Student: What catches my eye on this target is an exposed, greasy isoleucine in a loop between two strands. The target is the YjcQ protein from Peribacillus glennii, perhaps only one domain of it. Here are both sequences.
Target: MTSFCRICIKQKGDDNLNREKLCLAIINELAKGNKRFKHEDLDIELLEMNSAIHFLLRENYISYVDVYINGRYDLSTAEITLKGEQFLKENSQKMETYTGLKGIRDWVIN
Starting binder: QEKEKENEKKKYMLAIIIYIAEYLAEKYKNDEEARDYIDFLNEMIEKAKKKGKVTDEDLEFLFQLIFYIIQ
How does the binder meet that isoleucine?

Tutor: That is the target's I69. The binder's helix 2 lays M44, K47, A48 and K51 against it, and helix 3 adds D58 and L62. Next door, the binder's F61 packs on the target's L46, L47, N70 and G71, while D36 forms a salt bridge with the target's R19. Keep in mind that the structures and binding effects we discuss are all computed predictions, not measurements.

Student: The starting design is the current lead, then. Does it bind the target better with Y37L?

Tutor: No, the prediction is far worse. Y37 is on helix 2, where it packs on the target's S51. L37 only grazes S51 and K12. Leucine lacks tyrosine's ring and hydroxyl, which probably matters here. The lead is unchanged.

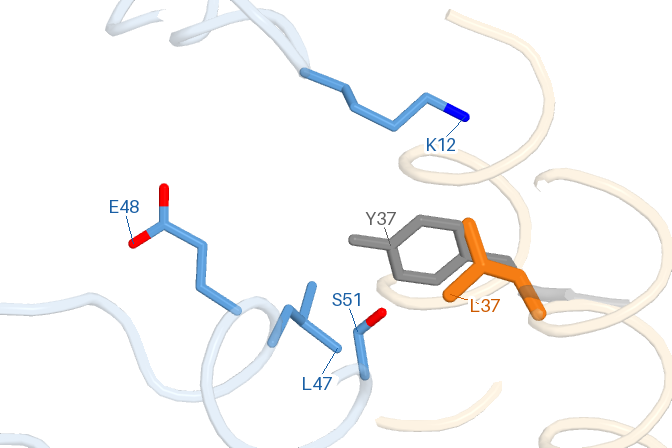
Y37L near the target's K12, L47, E48 and S51, with the old side chain gray, the new one orange and the target's residues blue. Here and below, any dashes link polar atoms that lie close in one sampled model; the text follows the consensus of the predictions, so the two can differ.

Student: Next round: is the E33V+D36S variant less or more avid than the current lead?

Tutor: Much less avid, by prediction. Both positions are on helix 2. E33 just brushes the target's K12, and V33 makes no steady contact. D36 packs on R19 and holds it in a salt bridge; S36 keeps only a hydrogen bond. The pose also shifts, costing the binder's Y68 its contact with K12 and Q71 its contact with the target's Q11. Losing negative charge near basic residues is a likely cause, but the two mutations aren't separated. The lead stays.

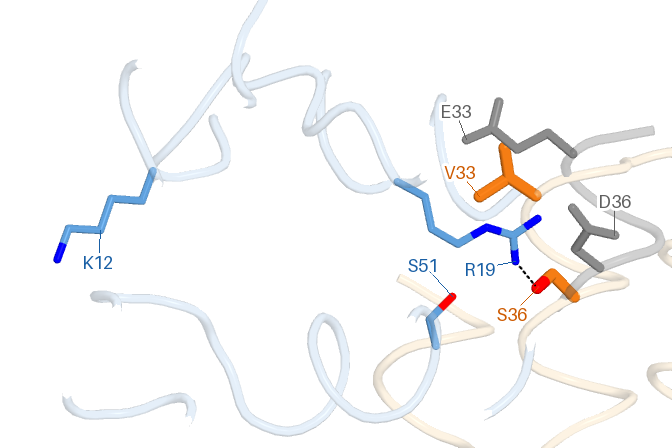
E33V and D36S, with the target's K12, R19 and S51.

Student: Could you check whether E33W+M44L gives the target a stronger partner?

Tutor: No, an equivalent one, as modelled. W33 finds no steady contact. M44, also on helix 2, packs on the target's V67 and I69, and L44 keeps only I69. The binder's Y68 and Q71 again lose K12 and Q11. Leucine is greasy like methionine, which may be why the swap is tolerated. The lead stays.

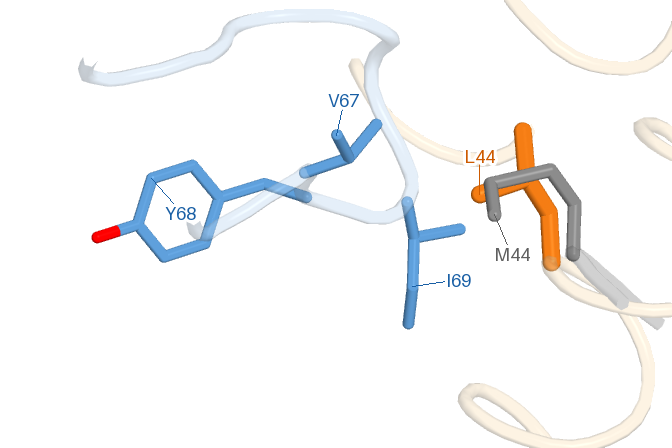
M44L beside the target's V67, Y68 and I69.

Student: What would you expect from F61N+L62P?

Tutor: Expect much weaker binding, according to the predictions. On helix 3, F61 covers L46, L47, N70 and G71 of the target, and L62 packs on I69. With both changed, the model offers no pose we can trust, so there are no new contacts to read. Polar asparagine suits a greasy patch poorly, and proline tends to disrupt helices; either could be to blame. We keep the lead.

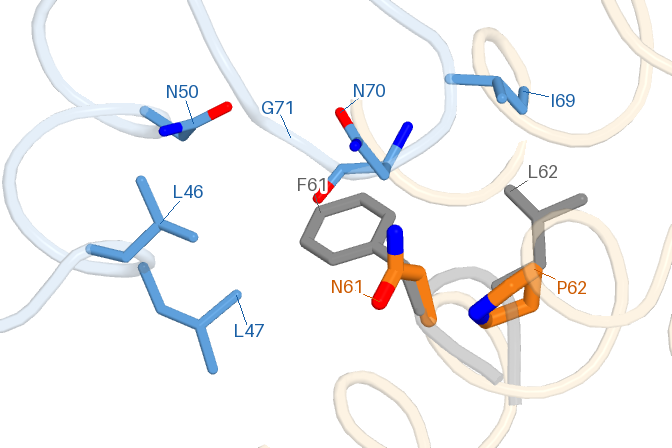
F61N and L62P, with the target's L46, L47, N50, I69, N70 and G71.

Student: Does F40I+F61D make this a better binder?

Tutor: No, a far worse one is predicted. F40, on helix 2, packs on the target's N50, H54 and V67; F61 has the contacts we just saw. Again the pose is too uncertain to interpret. A charged aspartate in F61's greasy surroundings is a plausible culprit, but F40I changes at the same time. No new lead.

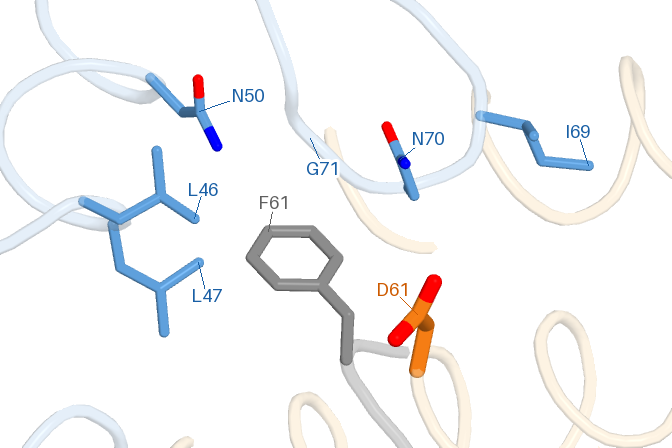
F61D, with the target's L46, L47, N50, I69, N70 and G71.

Student: Does E57I+Q71H leave binding intact?

Tutor: No, it is predicted to impair binding badly. E57, on helix 3, packs on the target's N70 and hydrogen-bonds to it, while I57 hardly meets it. At the binder's end, H71 still packs on the target's Q11, as Q71 does. Isoleucine's side chain can't hydrogen-bond, so E57I looks the likelier problem, though the pair doesn't prove it. The lead holds.

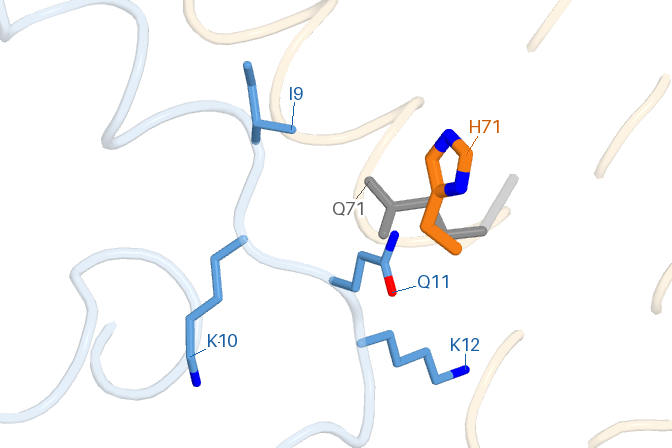
Q71H near the target's I9, K10, Q11 and K12.

Student: Now a charge reversal on helix 1. Does the binder bind better with E6K?

Tutor: No, about the same, by prediction. Neither E6 nor K6 makes a steady contact with the target, so a small effect is unsurprising. The lead remains.

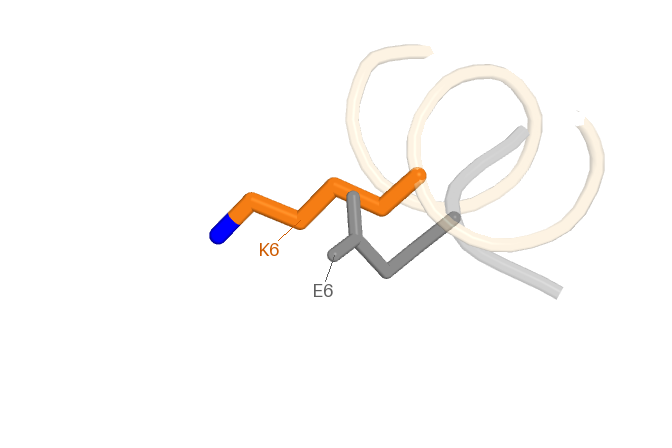
E6K, with no target residue close enough to be drawn.

Student: Is the E60D+L65T variant less or more avid than the current lead?

Tutor: Less avid, the model predicts. Both sit on helix 3. Position 60 has no steady contact before or after. L65 only skims the target's L47, whereas T65 packs on it. F40 also gains L47 and the binder's Y68 gains Q11, while M44 loses I69. With more contacts gained than lost, the contacts don't explain the drop. The lead stays.

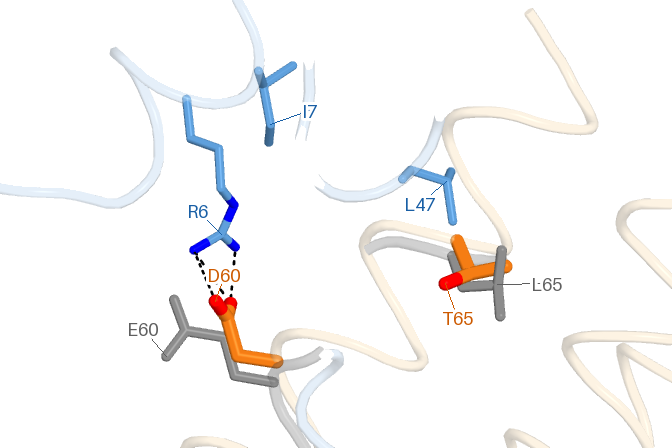
E60D and L65T, with the target's R6, I7 and L47.

Student: Does A48I give the target a stronger partner?

Tutor: No, a far weaker one, by prediction. A48 is on helix 2 and packs on I69. With I48 the model settles on no reliable pose. Isoleucine is greasy too, so its extra bulk is the likelier trouble. We keep the lead.

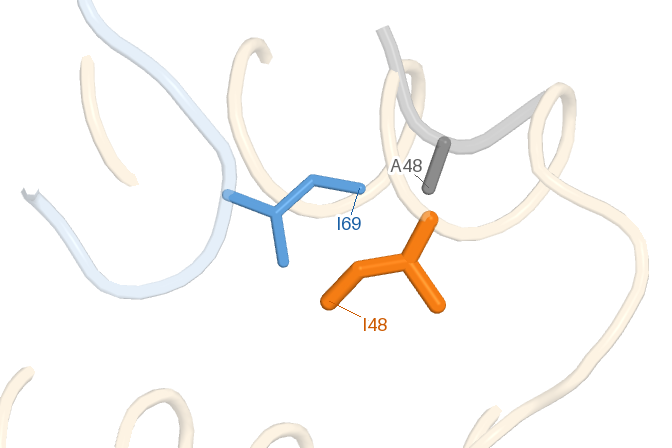
A48I facing the target's I69.

Student: What do you expect from Y68S in the binder?

Tutor: Expect much weaker binding, on the predictions. The binder's Y68, on helix 3, packs on the target's K10, K12 and L47. S68 only grazes L47, and Q71 lets go of Q11. Serine is probably too small to replace the tyrosine ring. The starting design is still the lead.

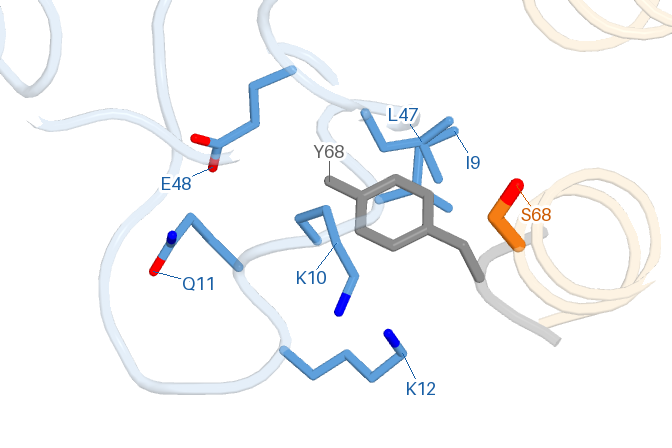
Y68S, with the target's I9, K10, Q11, K12, L47 and E48.

Student: Does F40L+E43S make it a better binder?

Tutor: Yes, it is predicted to. Both are on helix 2. F40 packs on N50, H54 and V67; L40 keeps the first two. E43 hydrogen-bonds to H54, and S43 merely touches it. Elsewhere, M44 gains the target's Y68 and F61 gains N50, while K51 loses I69. These gains and losses don't settle the reason, or which mutation helps. This double mutant becomes the current lead.

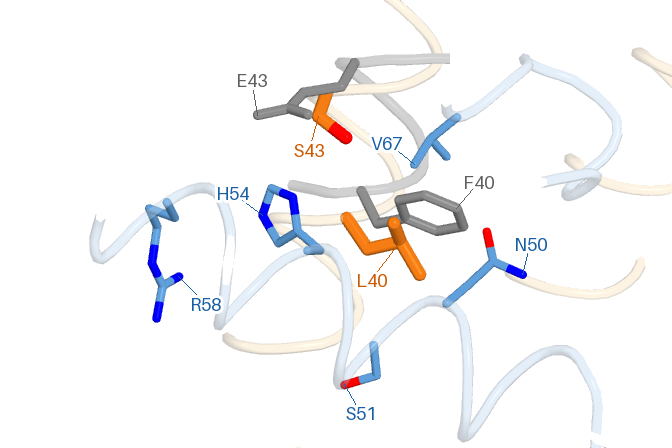
F40L and E43S, with the target's N50, S51, H54, R58 and V67.

Student: On that new lead, does D36E leave binding intact?

Tutor: Yes, and it is predicted to improve it. D36 packs on R19 and forms a salt bridge with it. E36 still packs on R19, but its salt bridge is with the target's R58. Nearby, D39 gains packing and a hydrogen bond with H54. Glutamate keeps the negative charge on a longer side chain, which may help it reach R58. The lead now carries F40L, E43S and D36E.

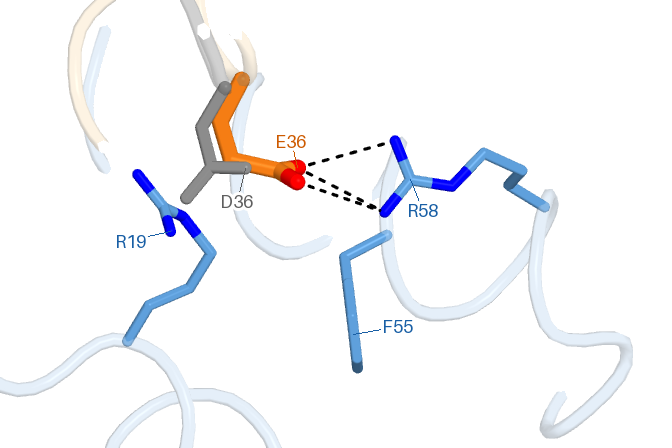
D36E, with the target's R19, F55 and R58.

Student: Does this lead bind better with D58N?

Tutor: No, worse, by prediction. On helix 3, D58 packs on I69 and hydrogen-bonds to the backbone of N70; N58 keeps only the packing. E57 picks up N70 and F61 picks up I69, but F61 loses L46 and N50, and M44 loses I69. The lost negative charge may weaken the hold on N70's backbone. The lead is unchanged.

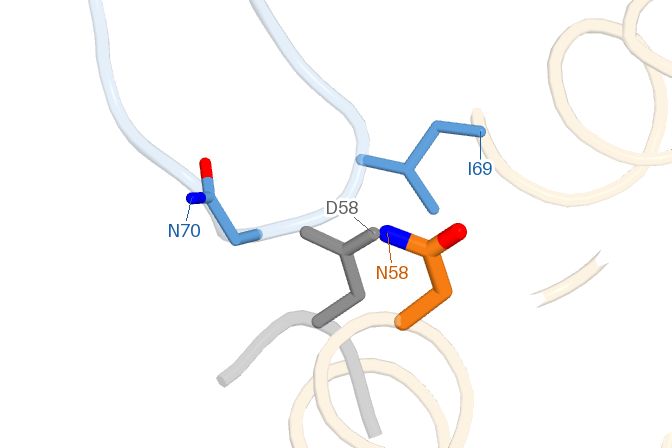
D58N, with the target's I69 and N70.

Student: Is the M44K+A48G variant less or more avid than the lead?

Tutor: Equally avid, as predicted. M44 packs on the target's Y68 and I69. K44 keeps I69 and hydrogen-bonds to N50 and to the backbone of the target's Y68. Position 48 only brushes I69 either way. K47 gains V67, and D39 loses its packing on H54. Lysine's new polar contacts may offset the lost packing. The lead stays.

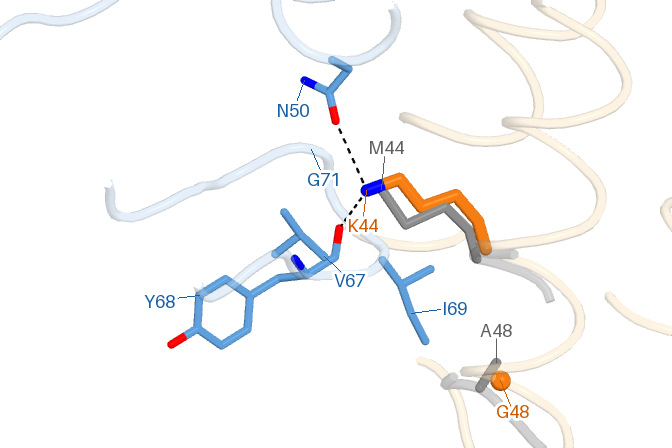
M44K and A48G, with the target's N50, V67, Y68, I69 and G71.

Student: And does M44K+Q64L give a stronger partner?

Tutor: No, an equivalent one, on the predictions. K44 makes the same contacts as in the previous round. On helix 3, both Q64 and L64 just touch L47. E57 gains a hydrogen bond to N70, and D39 again loses its packing on H54. Position 64 seems to have little at stake. The lead holds.

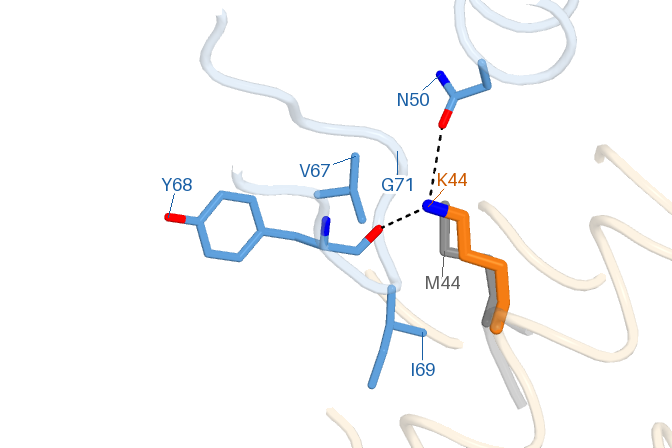
M44K, with the target's N50, V67, Y68, I69 and G71.

Student: What would you expect if D58T were applied?

Tutor: Expect far weaker binding, the model says. D58's packing on I69 and its bond to N70's backbone give way to a pose too unsure to read. Threonine, like asparagine, lacks the negative charge, which may be part of the trouble. We keep the lead.

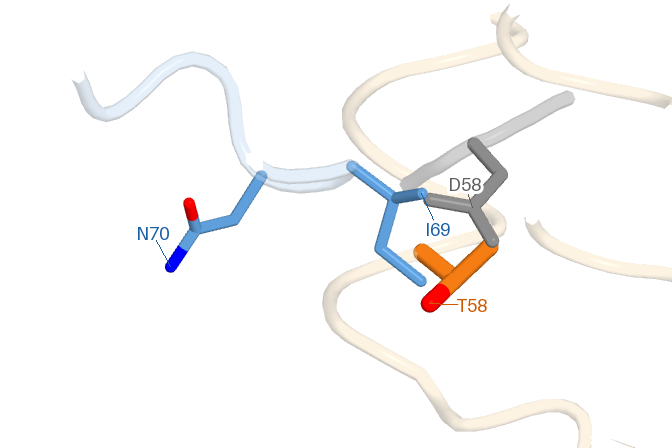
D58T, with the target's I69 and N70.

Student: Does I18V, on helix 1, make a better binder?

Tutor: No, the prediction is no different. Neither I18 nor V18 has a steady contact with the target. The pose shifts, but the two side chains are similarly greasy. The lead remains.

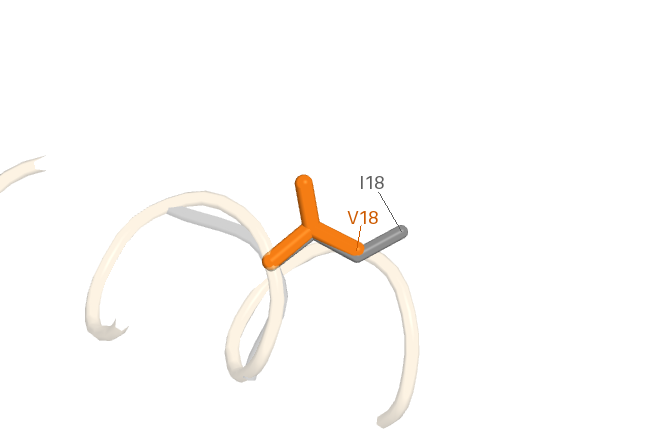
I18V, with the old binder laid onto the new pose and no target residue close enough to be drawn.

Student: Does E36L leave the lead's binding intact?

Tutor: No, it is predicted to impair it. L36 still packs on R19 but can't form the salt bridge to R58. Y37 gains a hydrogen bond to R19, L40 gains S51 and E57 gains one to N70, while D39 loses its packing on H54. The missing negative charge is the likely cost. The lead is unchanged.

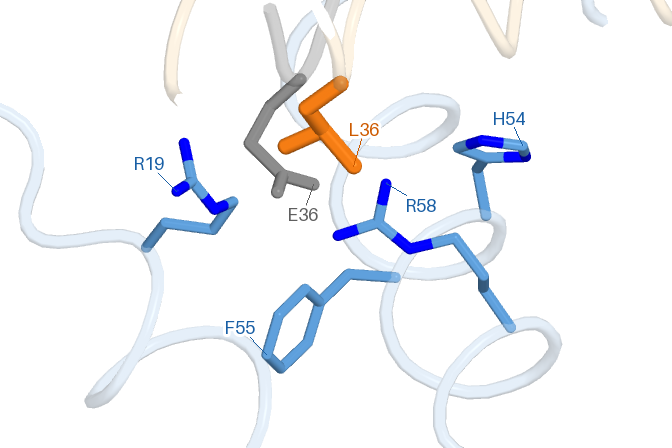
E36L, with the target's R19, H54, F55 and R58.

Student: So which design ends up on top?

Tutor: The one carrying D36E, F40L and E43S, predicted to bind better than the start.
Final binder: QEKEKENEKKKYMLAIIIYIAEYLAEKYKNDEEAREYIDLLNSMIEKAKKKGKVTDEDLEFLFQLIFYIIQ

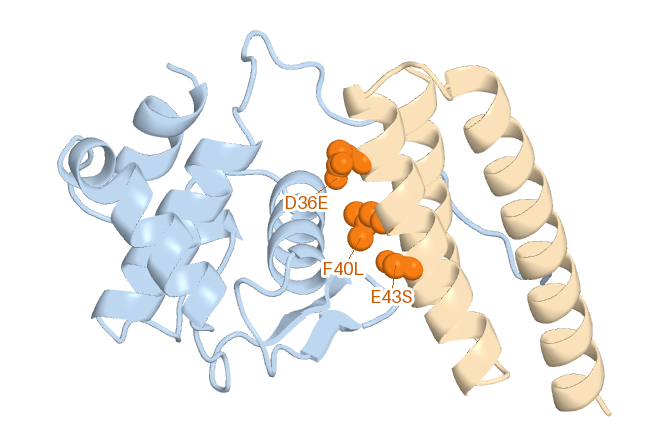
The whole final complex, target pale blue and binder pale orange, with the side chains that differ from the start as orange spheres.

Student: What does this target want from a binder, then?

Tutor: The predictions favor a greasy cover for I69 and its neighbors, framed by well-placed negative charge. Keep F61 large and aromatic over L46, L47, N50, N70 and G71; both pairs that make it polar fare far worse, though each has a second mutation. Keep position 48 small: isoleucine does badly, and glycine is tolerated alongside M44K. Position 44 is forgiving, accepting leucine or lysine in the pairs tried.

At 36, use an acid near R19 and R58, preferably glutamate; serine, in a pair, and leucine both lose ground. Keep aspartate at 58 for N70's backbone, since asparagine and threonine both do worse. Keep tyrosine at 37 and 68. Glutamate at 57 looks worth keeping for N70, and leucine at 40 is favored together with serine at 43, but only paired mutations support either point. Avoid bulk at 48, and avoid giving up the acids at 36 and 58. Expect little from the changes tried at 6 and 18, which lie away from the target.